A patch of greasy side chains bordered by glutamates poses a chemical problem: a binder must cover the nonpolar surface without stranding charges that water would otherwise solvate. Here the patch belongs to an antibiotic biosynthesis monooxygenase from a Caldilineaceae bacterium, and the binder is a nanobody. All structures and binding outcomes are predictions from modeled complexes, not measurements.

Target sequence: MIIIGGDMKIKVEHRADAIAAFVAMQQASQAEEGCITYVFSADLEAEDTIHLFEIWEDTETLAAHGQTAHMAAFREKMANYRISANIGRYSAEPAS

Starting binder: QVQLVESGGGLVQPGGSLRLSCAASGFTGSFNAMGWYRQAPGKQRELVARFKTGGIIFYADSVKGRFTISGDNAKNTVYLQMNSLKPEDTAVYYCNAIELEFFPGLRIYLYWGQGTQVTVSS

The predicted pose of the binder on its target:
């Protein structure tokens, strides 16, 4: 399994539009074959910070996620809203 | 111990229908996802359908419009209604469940049934 975790800083003046883009990306990604979990969350204290948590079945399904039309649309929108990102990728074994 | 128990497999003619059931025992929480994989002779195991929390559903392209997955989260049970069956649907069907535990830290548990044979033959 592959875990993706981290955060993004967004332009606060575009926060409402950025949230709409995050929600659309989240909903589309959750319907993908290898998506186990996909969630964006607002930071409780930092208005400009959105957290990201993903679990993917394998490297092949994560790679397919990177090639989707909704990923391409998301990248285009985030070019206008995102200041920075700090995202990690980890291999994980199931506990059982 | 968590156990997944499948039922409903069998032999059926092309165009026929079967309903698979999978129930969890020894588990008191809710699964993040339950679903069905299949493995035909000489092929890799493939995801057929998945039912996730929030009512999110996935179908493989090969079964869309013919198969319907449904769940009962209160009973930790998943069903697969298989209609318009084809010889290509012949496989061992495995129930799968995914448990996420977030507190005190993230743990991911995978559970598998022993499989049920589905044979579609004229």
């Amino acid at each position: 399994m592959i875990i993706i975790g981290g955060d993004m800083k967004i332009k606060v003046e575009h926060r409402a539009d950025a949230i709409a883009a995050f929600v659309a990306m989240q909903q589309a990604s959750q319907a993908e074959e290898g998506c186990i979990t996909y969630v964006f969350s607002a930071d409780l204290e930092a208005e400009d910070t959105i957290h990201l948590f993903e679990i993917w079945e394998d490297t092949e399904t994560l790679a397919a996620h990177g090639q989707t039309a909704h990923m391409a649309a998301f990248r285009e929108k985030m070019a206008n809203y995102r200041i920075s990102a700090n995202i990690g990728r980890y291999s994980a074994e199931p506990a059982s | 111990q968590v156990q997944l128990v499948e039922s409903g497999g069998g032999l059926v003619q092309p165009g026929g229908s079967l309903r698979l059931s999978c129930a969890a025992s020894g588990f008191t929480g809710s699964f993040n996802a339950m679903g069905w994989y299949r493995q035909a002779p000489g092929k890799q195991r493939e995801l057929v359908a998945r039912f996730k929390t929030g009512g999110i559903i996935f179908y493989a392209d090969s079964v869309k419009g013919r198969f319907t997955i449904s769940g009962d989260n209160a009973k930790n049970t998943v069903y697969l209604q298989m209609n318009s069956l084809k010889p290509e649907d012949t496989a061992v069907y495995y129930c799968n469940a995914i448990e996420l535990e977030f507190f005190p830290g993230l743990r991911i548990y995978l559970y598998w049934g022993q499989g049920t044979q589905v044979t579609v033959s004229s």

Numbering runs sequentially along each chain, not by an antibody scheme. Each mutant edits the best design so far, initially the starting binder, and is compared with it.

## Mutant 1

Q: Do valine in place of Ile108 and methionine in place of Leu110, both in CDR3, weaken binding?

A: Yes, predicted binding weakens. Ile108 lies against target Met1 and Ile55, pairing backbones with Ala95, while Leu110 touches target Met1 and Pro94. The mutant has no reliable modeled position, so hydrophobicity alone seems insufficient.

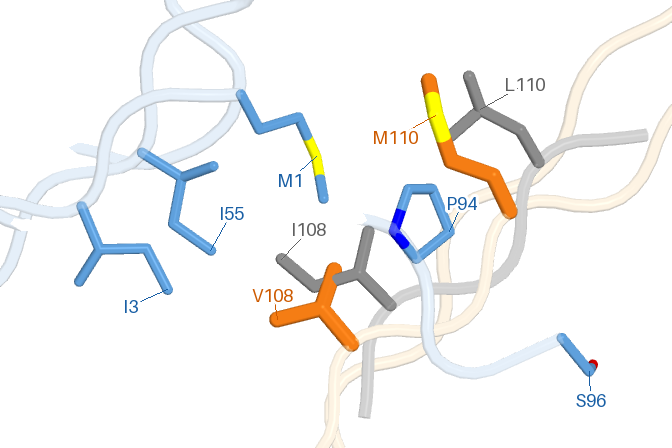
Val108 and Met110 with target Met1, Ile55 and Pro94 (old side chains gray, new orange, target blue). Each close-up shows one of several predicted models, with close polar atoms joined by dashes; the text goes by what most predictions agree on, which may be fewer bonds.

## Mutant 2

Q: Evaluate the effect on affinity of tryptophan in place of Ile108, valine in place of Tyr109 and tyrosine in place of Leu110.

A: Predicted affinity decreases. This stretch normally follows the target's tail, with Tyr109 against Ala95 and Ser96. Reshaping it may spoil that fit, but the resulting complex is too uncertain to tell.

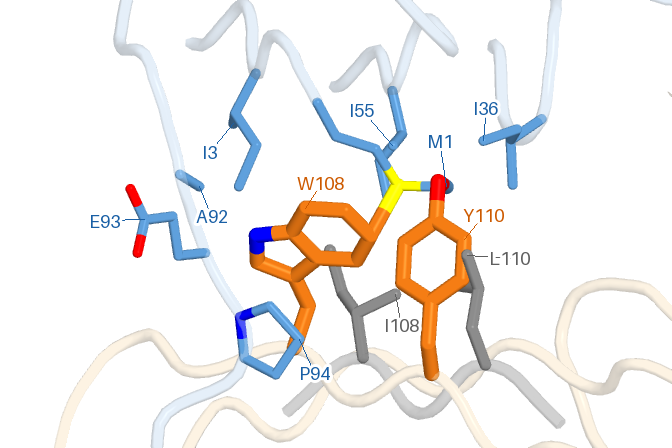
Trp108 and Tyr110 with target Met1, Ile55 and Pro94.

## Mutant 3

Q: With serine in place of Arg50 and phenylalanine in place of Leu106, is affinity likely to be gained or lost?

A: Likely lost, by prediction, with no dependable placement. Arg50, in CDR2, forms a salt bridge with target Glu57 and a hydrogen bond to the Glu33 backbone. Serine is short and uncharged, though replacing Leu106 against target Phe53 may also matter.

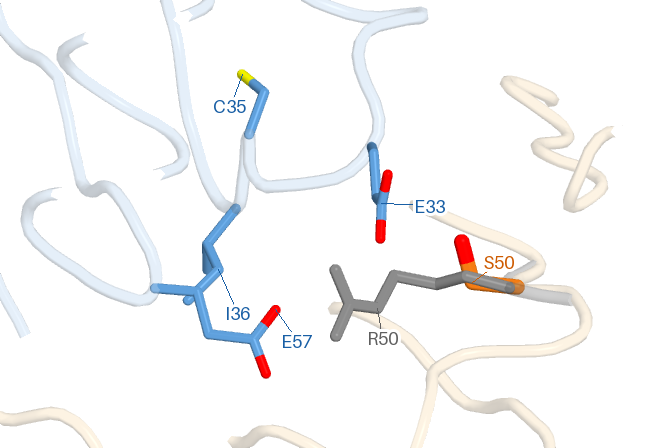
Ser50, overlaid on the earlier design's pose, with target Glu33 and Glu57.

## Mutant 4

Q: With tyrosine in place of Ile98, is binding stronger or weaker?

A: Stronger in the model, and the edit is kept. At the base of CDR3, isoleucine touches only target Ile36, whereas the longer ring also reaches Met1. That wider coverage apparently outweighs Leu110 losing its contacts with target Met1 and Ser96.

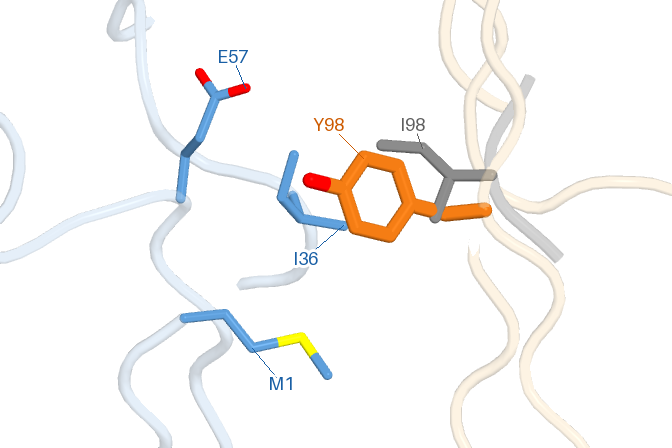
Tyr98 with target Met1, Ile36 and Glu57.

## Mutant 5

Q: Do arginine in place of Asn32 and leucine in place of Tyr98 weaken binding?

A: Yes, greatly, the model predicts, and it finds no convincing complex. Leucine gives up the ring spanning target Met1 and Ile36. Arginine adds bulk and charge at a CDR1 position without steady contact. Either could be responsible.

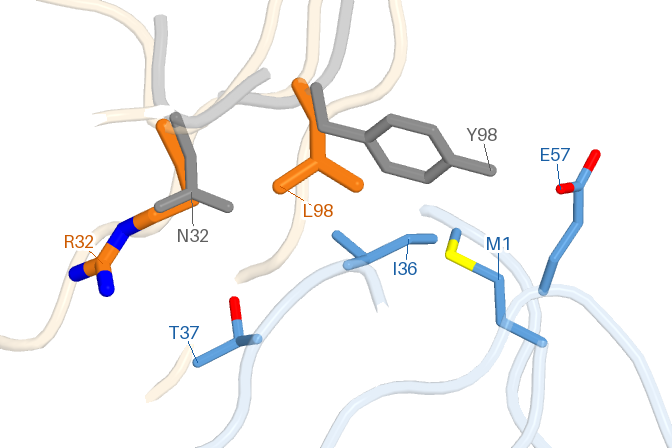
Leu98 and Arg32 with target Met1, Ile36 and Thr37.

## Mutant 6

Q: How do threonine in place of Ile56 and valine in place of Phe102 affect affinity?

A: Computed affinity decreases. In CDR2, position 56 trades target Gln30 for Ala31. In CDR3, valine loses the ring's contact with target Phe53, plausibly the greater cost.

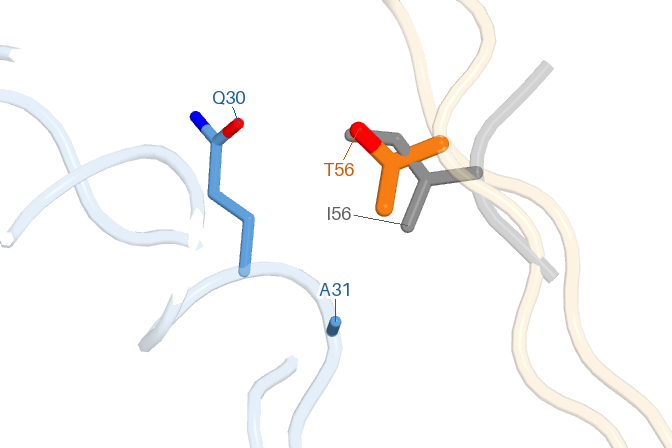
Thr56 with target Gln30 and Ala31.

## Mutant 7

Q: Assess whether aspartate in place of Ile56 and glycine in place of Leu100 gain or lose affinity.

A: A large loss is predicted, with no trustworthy pose. Glycine removes the CDR3 side chain resting on target Thr37 and Ile55 and may loosen the loop. Aspartate, replacing a contact with target Gln30, brings negative charge toward an already acidic region.

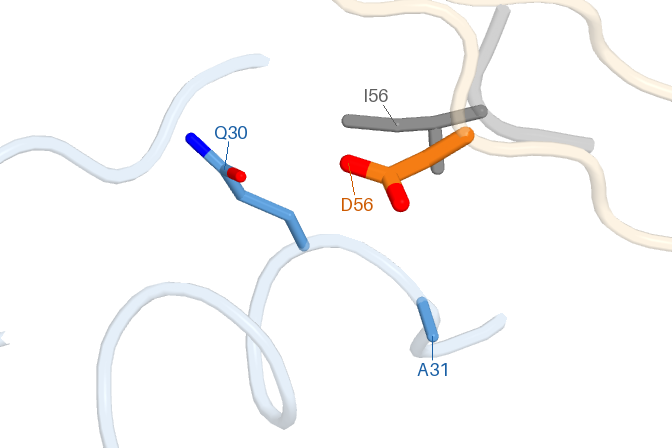
Asp56 with target Gln30 and Ala31.

## Mutant 8

Q: Pick the word for binding with leucine in place of Lys52 and alanine in place of Ile56: stronger or weaker?

A: Stronger, as predicted, and both CDR2 edits carry forward. Lysine hydrogen-bonds to the backbone of target Gln30 and Cys35; leucine instead nestles against Gln30 and Ile36. Alanine still touches target Gln30, and binder Phe58 gains target Glu32. Nonpolar packing may repay the lost bonds.

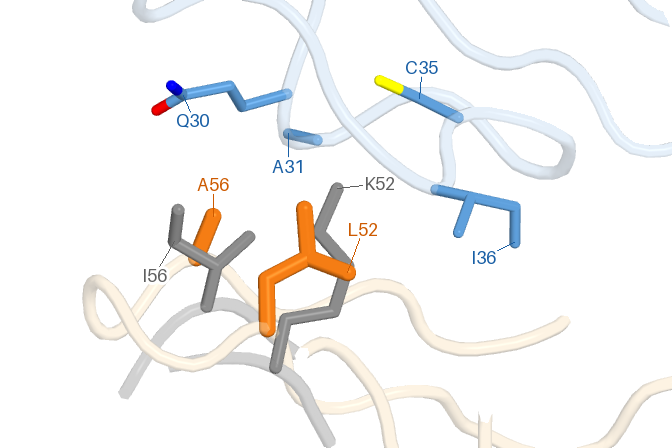
Leu52 and Ala56 with target Gln30, Cys35 and Ile36.

## Mutant 9

Q: Do arginine in place of Leu100, tyrosine in place of Phe102 and threonine in place of Leu110 weaken binding?

A: Yes, predicted binding falls sharply, and the binder cannot be placed reliably. The originals touch target Ile55, Phe53 and Pro94, respectively. Each replacement adds polarity against nonpolar surface, where shedding water is probably costly.

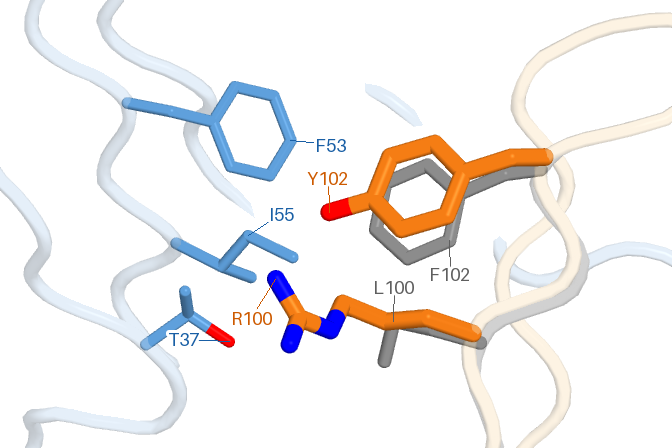
Arg100 and Tyr102 with target Phe53 and Ile55.

## Mutant 10

Q: Evaluate affinity with leucine in place of Phe58 and threonine in place of both Leu100 and Ile108.

A: Modeled affinity drops steeply, leaving the pose uncertain. Leucine removes the ring lying along target Glu32 and Glu33. The threonines offer less hydrocarbon to target Met1, Ile3 and Ile55, probably underfilling that patch.

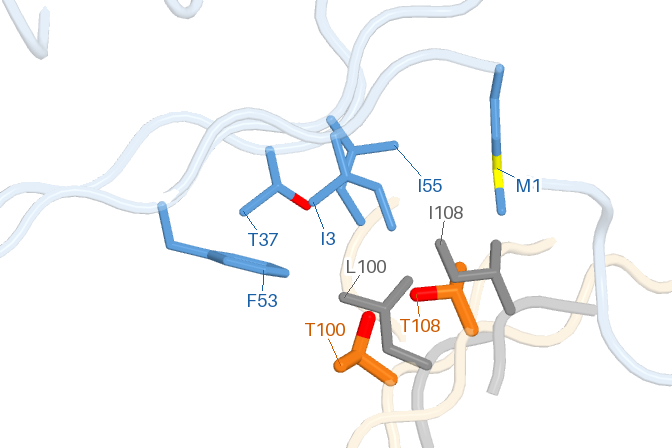
Thr108 and Thr100 with target Met1, Ile3 and Ile55.

## Mutant 11

Q: Is tryptophan in place of each of Phe58, Phe102 and Tyr109 likely to gain or lose affinity?

A: A gain is predicted, and all three are kept. Trp58 adds target Ala31 to Glu32 and Glu33, Trp102 retains target Phe53, and Trp109 covers target Ser96 as well as Ala95. Binder Arg107 also meets target Ala95. Broader rings plausibly bury more surface, though their individual shares are unknown.

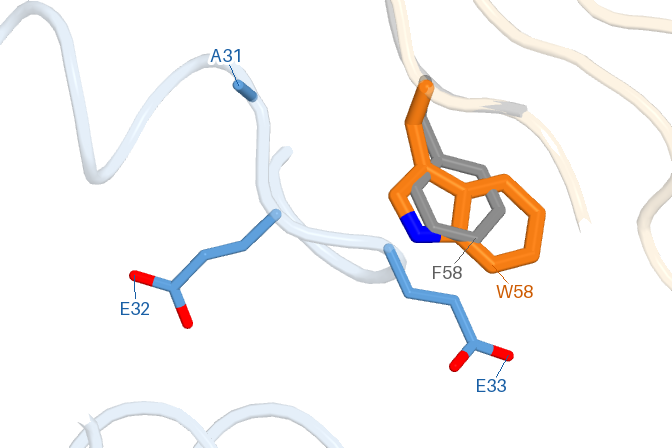
Trp58 with target Ala31, Glu32 and Glu33.

## Mutant 12

Q: Is binding stronger or weaker with isoleucine in place of Leu52, tyrosine in place of Leu100 and isoleucine in place of Leu110?

A: Much weaker in prediction, with no credible complex. The leucines fit against target Gln30, Cys35 and Ile36, against Ile55, and against Pro94, respectively. Isoleucine branches nearer the backbone and tyrosine is bulkier, so shape may be the trouble.

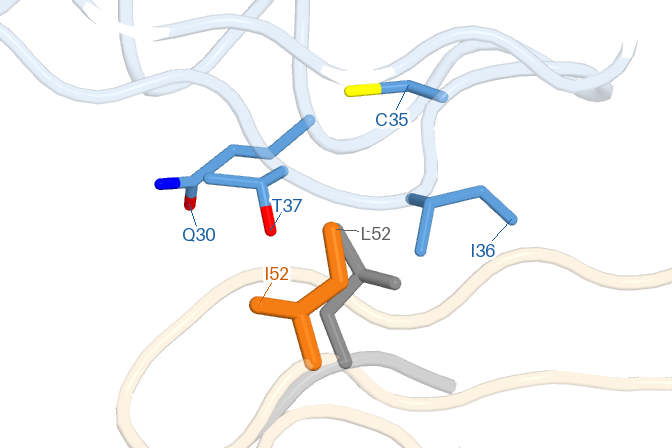
Ile52 with target Gln30, Cys35 and Ile36.

## Mutant 13

Q: Do lysine in place of Leu52, phenylalanine in place of Trp58 and tyrosine in place of Trp109 weaken binding?

A: Yes, according to the model. Lysine regains its hydrogen bonds to the target backbone, but the smaller rings release target Ala31 and Ser96. The bonds apparently do not compensate.

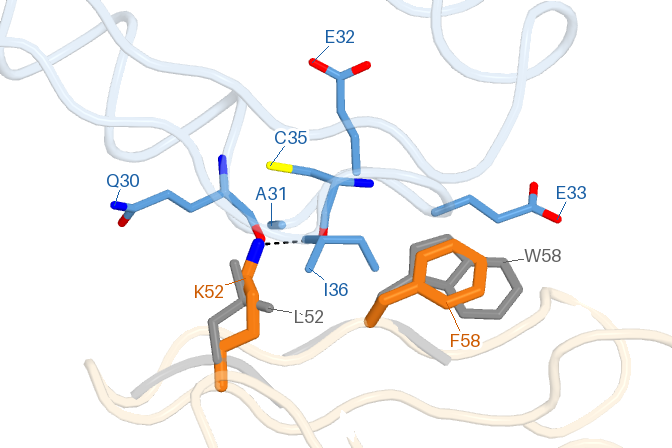
Lys52 and Phe58 with target Gln30, Ala31, Glu33 and Cys35.

## Mutant 14

Q: Evaluate the effect of histidine in place of Arg50 on affinity.

A: Predicted affinity decreases greatly. Histidine hydrogen-bonds to the backbone of target Glu32 but forfeits the Glu57 salt bridge, the Glu33 backbone bond and contact with Ile36. This lone edit suggests that arginine's reach and charge matter.

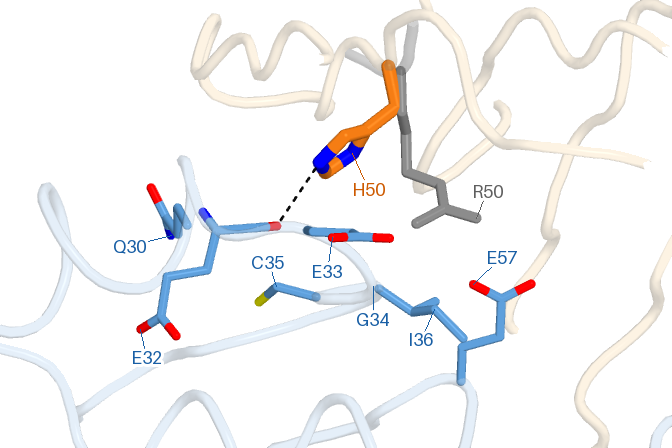
His50 with target Glu32, Glu33, Ile36 and Glu57.

## Mutant 15

Q: Are histidine in place of Trp58 and threonine in place of Trp109 likely to gain or lose affinity?

A: A heavy loss is expected, and the modeled placement is unreliable. Smaller, more polar side chains probably cannot cover target Ala31 through Glu33, or Ala95 and Ser96, as tryptophan does.

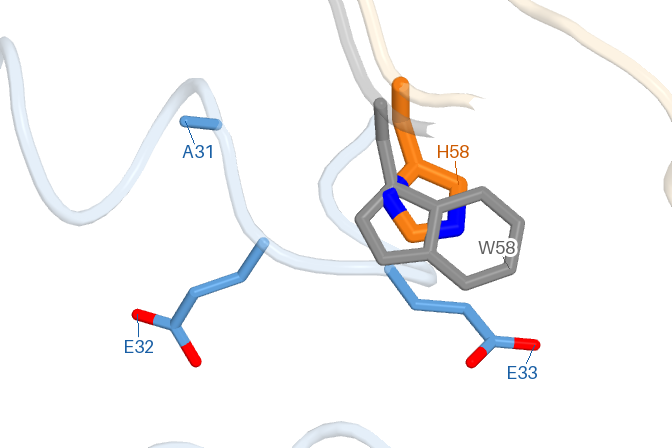
His58 with target Ala31, Glu32 and Glu33.

## Mutant 16

Q: Stronger or weaker: how is binding with glutamine in place of Leu52 and valine in place of Leu106?

A: Far weaker, as computed. Glutamine hydrogen-bonds to the backbone of target Gln30 and Cys35 but leaves Ile36. Valine loses target Phe53, and binder Leu100 slips off target Ile55. Again, hydrogen bonds seem not to offset lost packing.

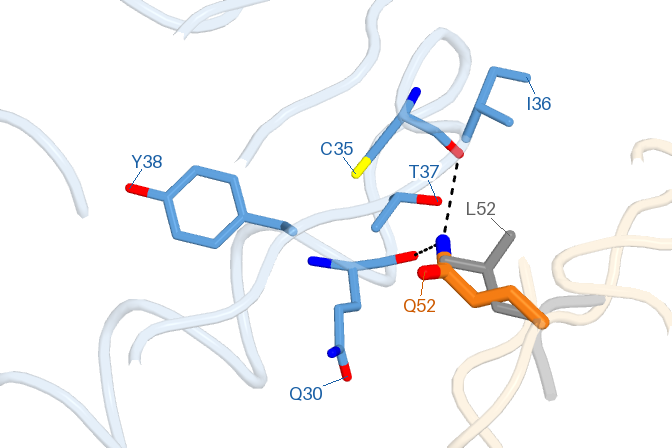
Gln52 with target Gln30, Cys35 and Ile36.

## Mutant 17

Q: Do histidine in place of Tyr98 and valine in place of Leu100 weaken binding?

A: Yes, predicted binding is much weaker. Histidine keeps target Ile36 but misses Met1, while valine only grazes target Thr37 and Ile55. Both appear too short.

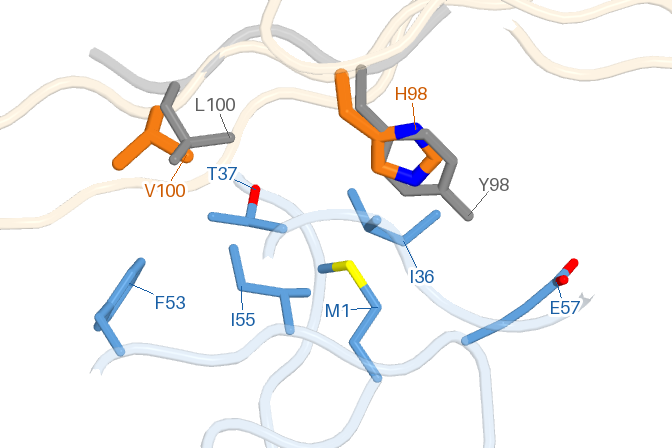
His98 and Val100 with target Met1, Ile36, Thr37 and Ile55.

## Mutant 18

Q: What do glutamine in place of Asn32 and tyrosine in place of Glu99 do to affinity?

A: Predicted affinity increases, and both edits stay. Asparagine merely brushes target Ile36 and Thr37; glutamine, one carbon longer, settles against both and hydrogen-bonds to the Ile36 backbone. Position 99, in CDR3, has no steady contact before or after, so contacts cannot explain any contribution from it.

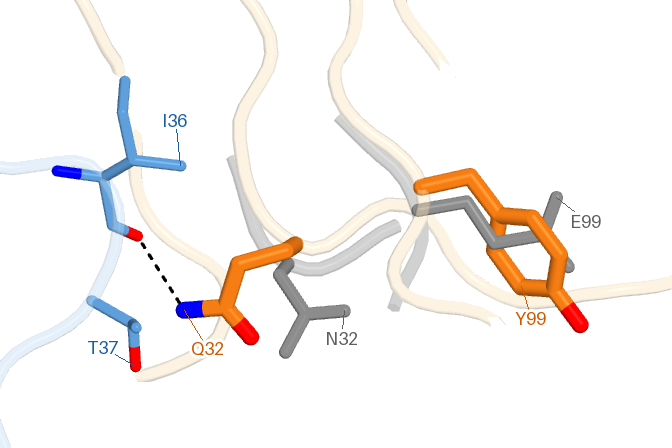
Gln32 and Tyr99 with target Ile36 and Thr37.

## Mutant 19

Q: Assess affinity with phenylalanine in place of Tyr98, leucine in place of Trp102 and tryptophan in place of Leu106: gain or loss?

A: A large loss is predicted. Phenylalanine keeps target Met1 and Ile36 but lacks the hydrogen bond Tyr98 now makes to target Glu57. Leu102 loses target Phe53, although Trp106 and Leu100 touch it, and binder Gln32 loses its contacts. No single cause can be isolated.

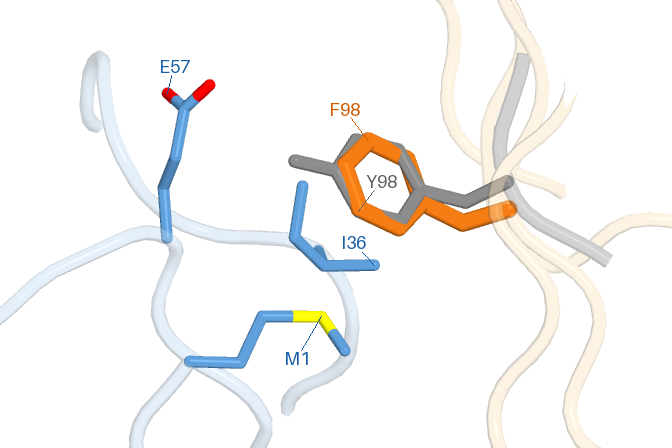
Phe98 with target Met1, Ile36 and Glu57.

## What the target wants

The best design overall is mutant 18, predicted to bind far better than the start, with a confidently modeled interface. It carries Gln32, Leu52, Ala56, Trp58, Tyr98, Tyr99, Trp102 and Trp109.

Final binder: QVQLVESGGGLVQPGGSLRLSCAASGFTGSFQAMGWYRQAPGKQRELVARFLTGGAIWYADSVKGRFTISGDNAKNTVYLQMNSLKPEDTAVYYCNAYYLEWFPGLRIWLYWGQGTQVTVSS

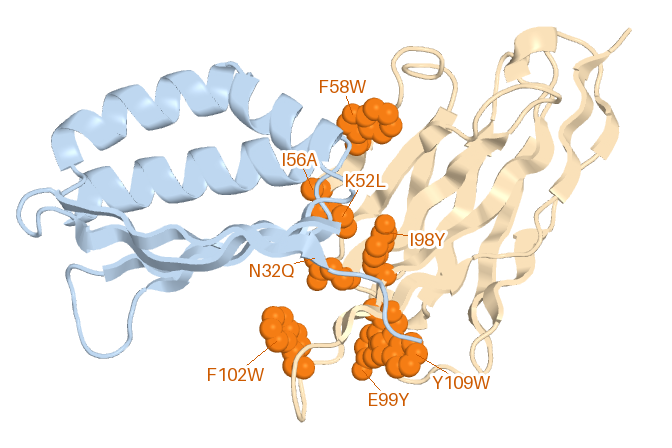
The final complex, target pale blue and binder pale orange, with side chains that differ from the start as orange spheres.

The predictions favor a few polar anchors amid close nonpolar packing. Binder Arg50 and Tyr98, the two positions tested alone, have the clearest support: a long cation for target Glu57, and a ring spanning target Met1 and Ile36 with a hydroxyl that can also reach Glu57. Framework Tyr37 bonds to that same glutamate, and Gln32 to the target's Ile36 backbone.

On evidence from combined edits, the models favor leucine at binder position 52 for target Gln30 and Ile36, with a small neighbor at 56. They prefer broad rings at 58, 102 and 109, facing the target's acidic loop, Phe53 and tail. Aliphatic Leu100, Leu106, Ile108 and Leu110 complete the cover over target Ile55, Phe53, Ile3 and Pro94. The predictions argue against shortening Arg50, shrinking the rings, reshaping those aliphatic side chains or making them polar, and trading packing for backbone hydrogen bonds.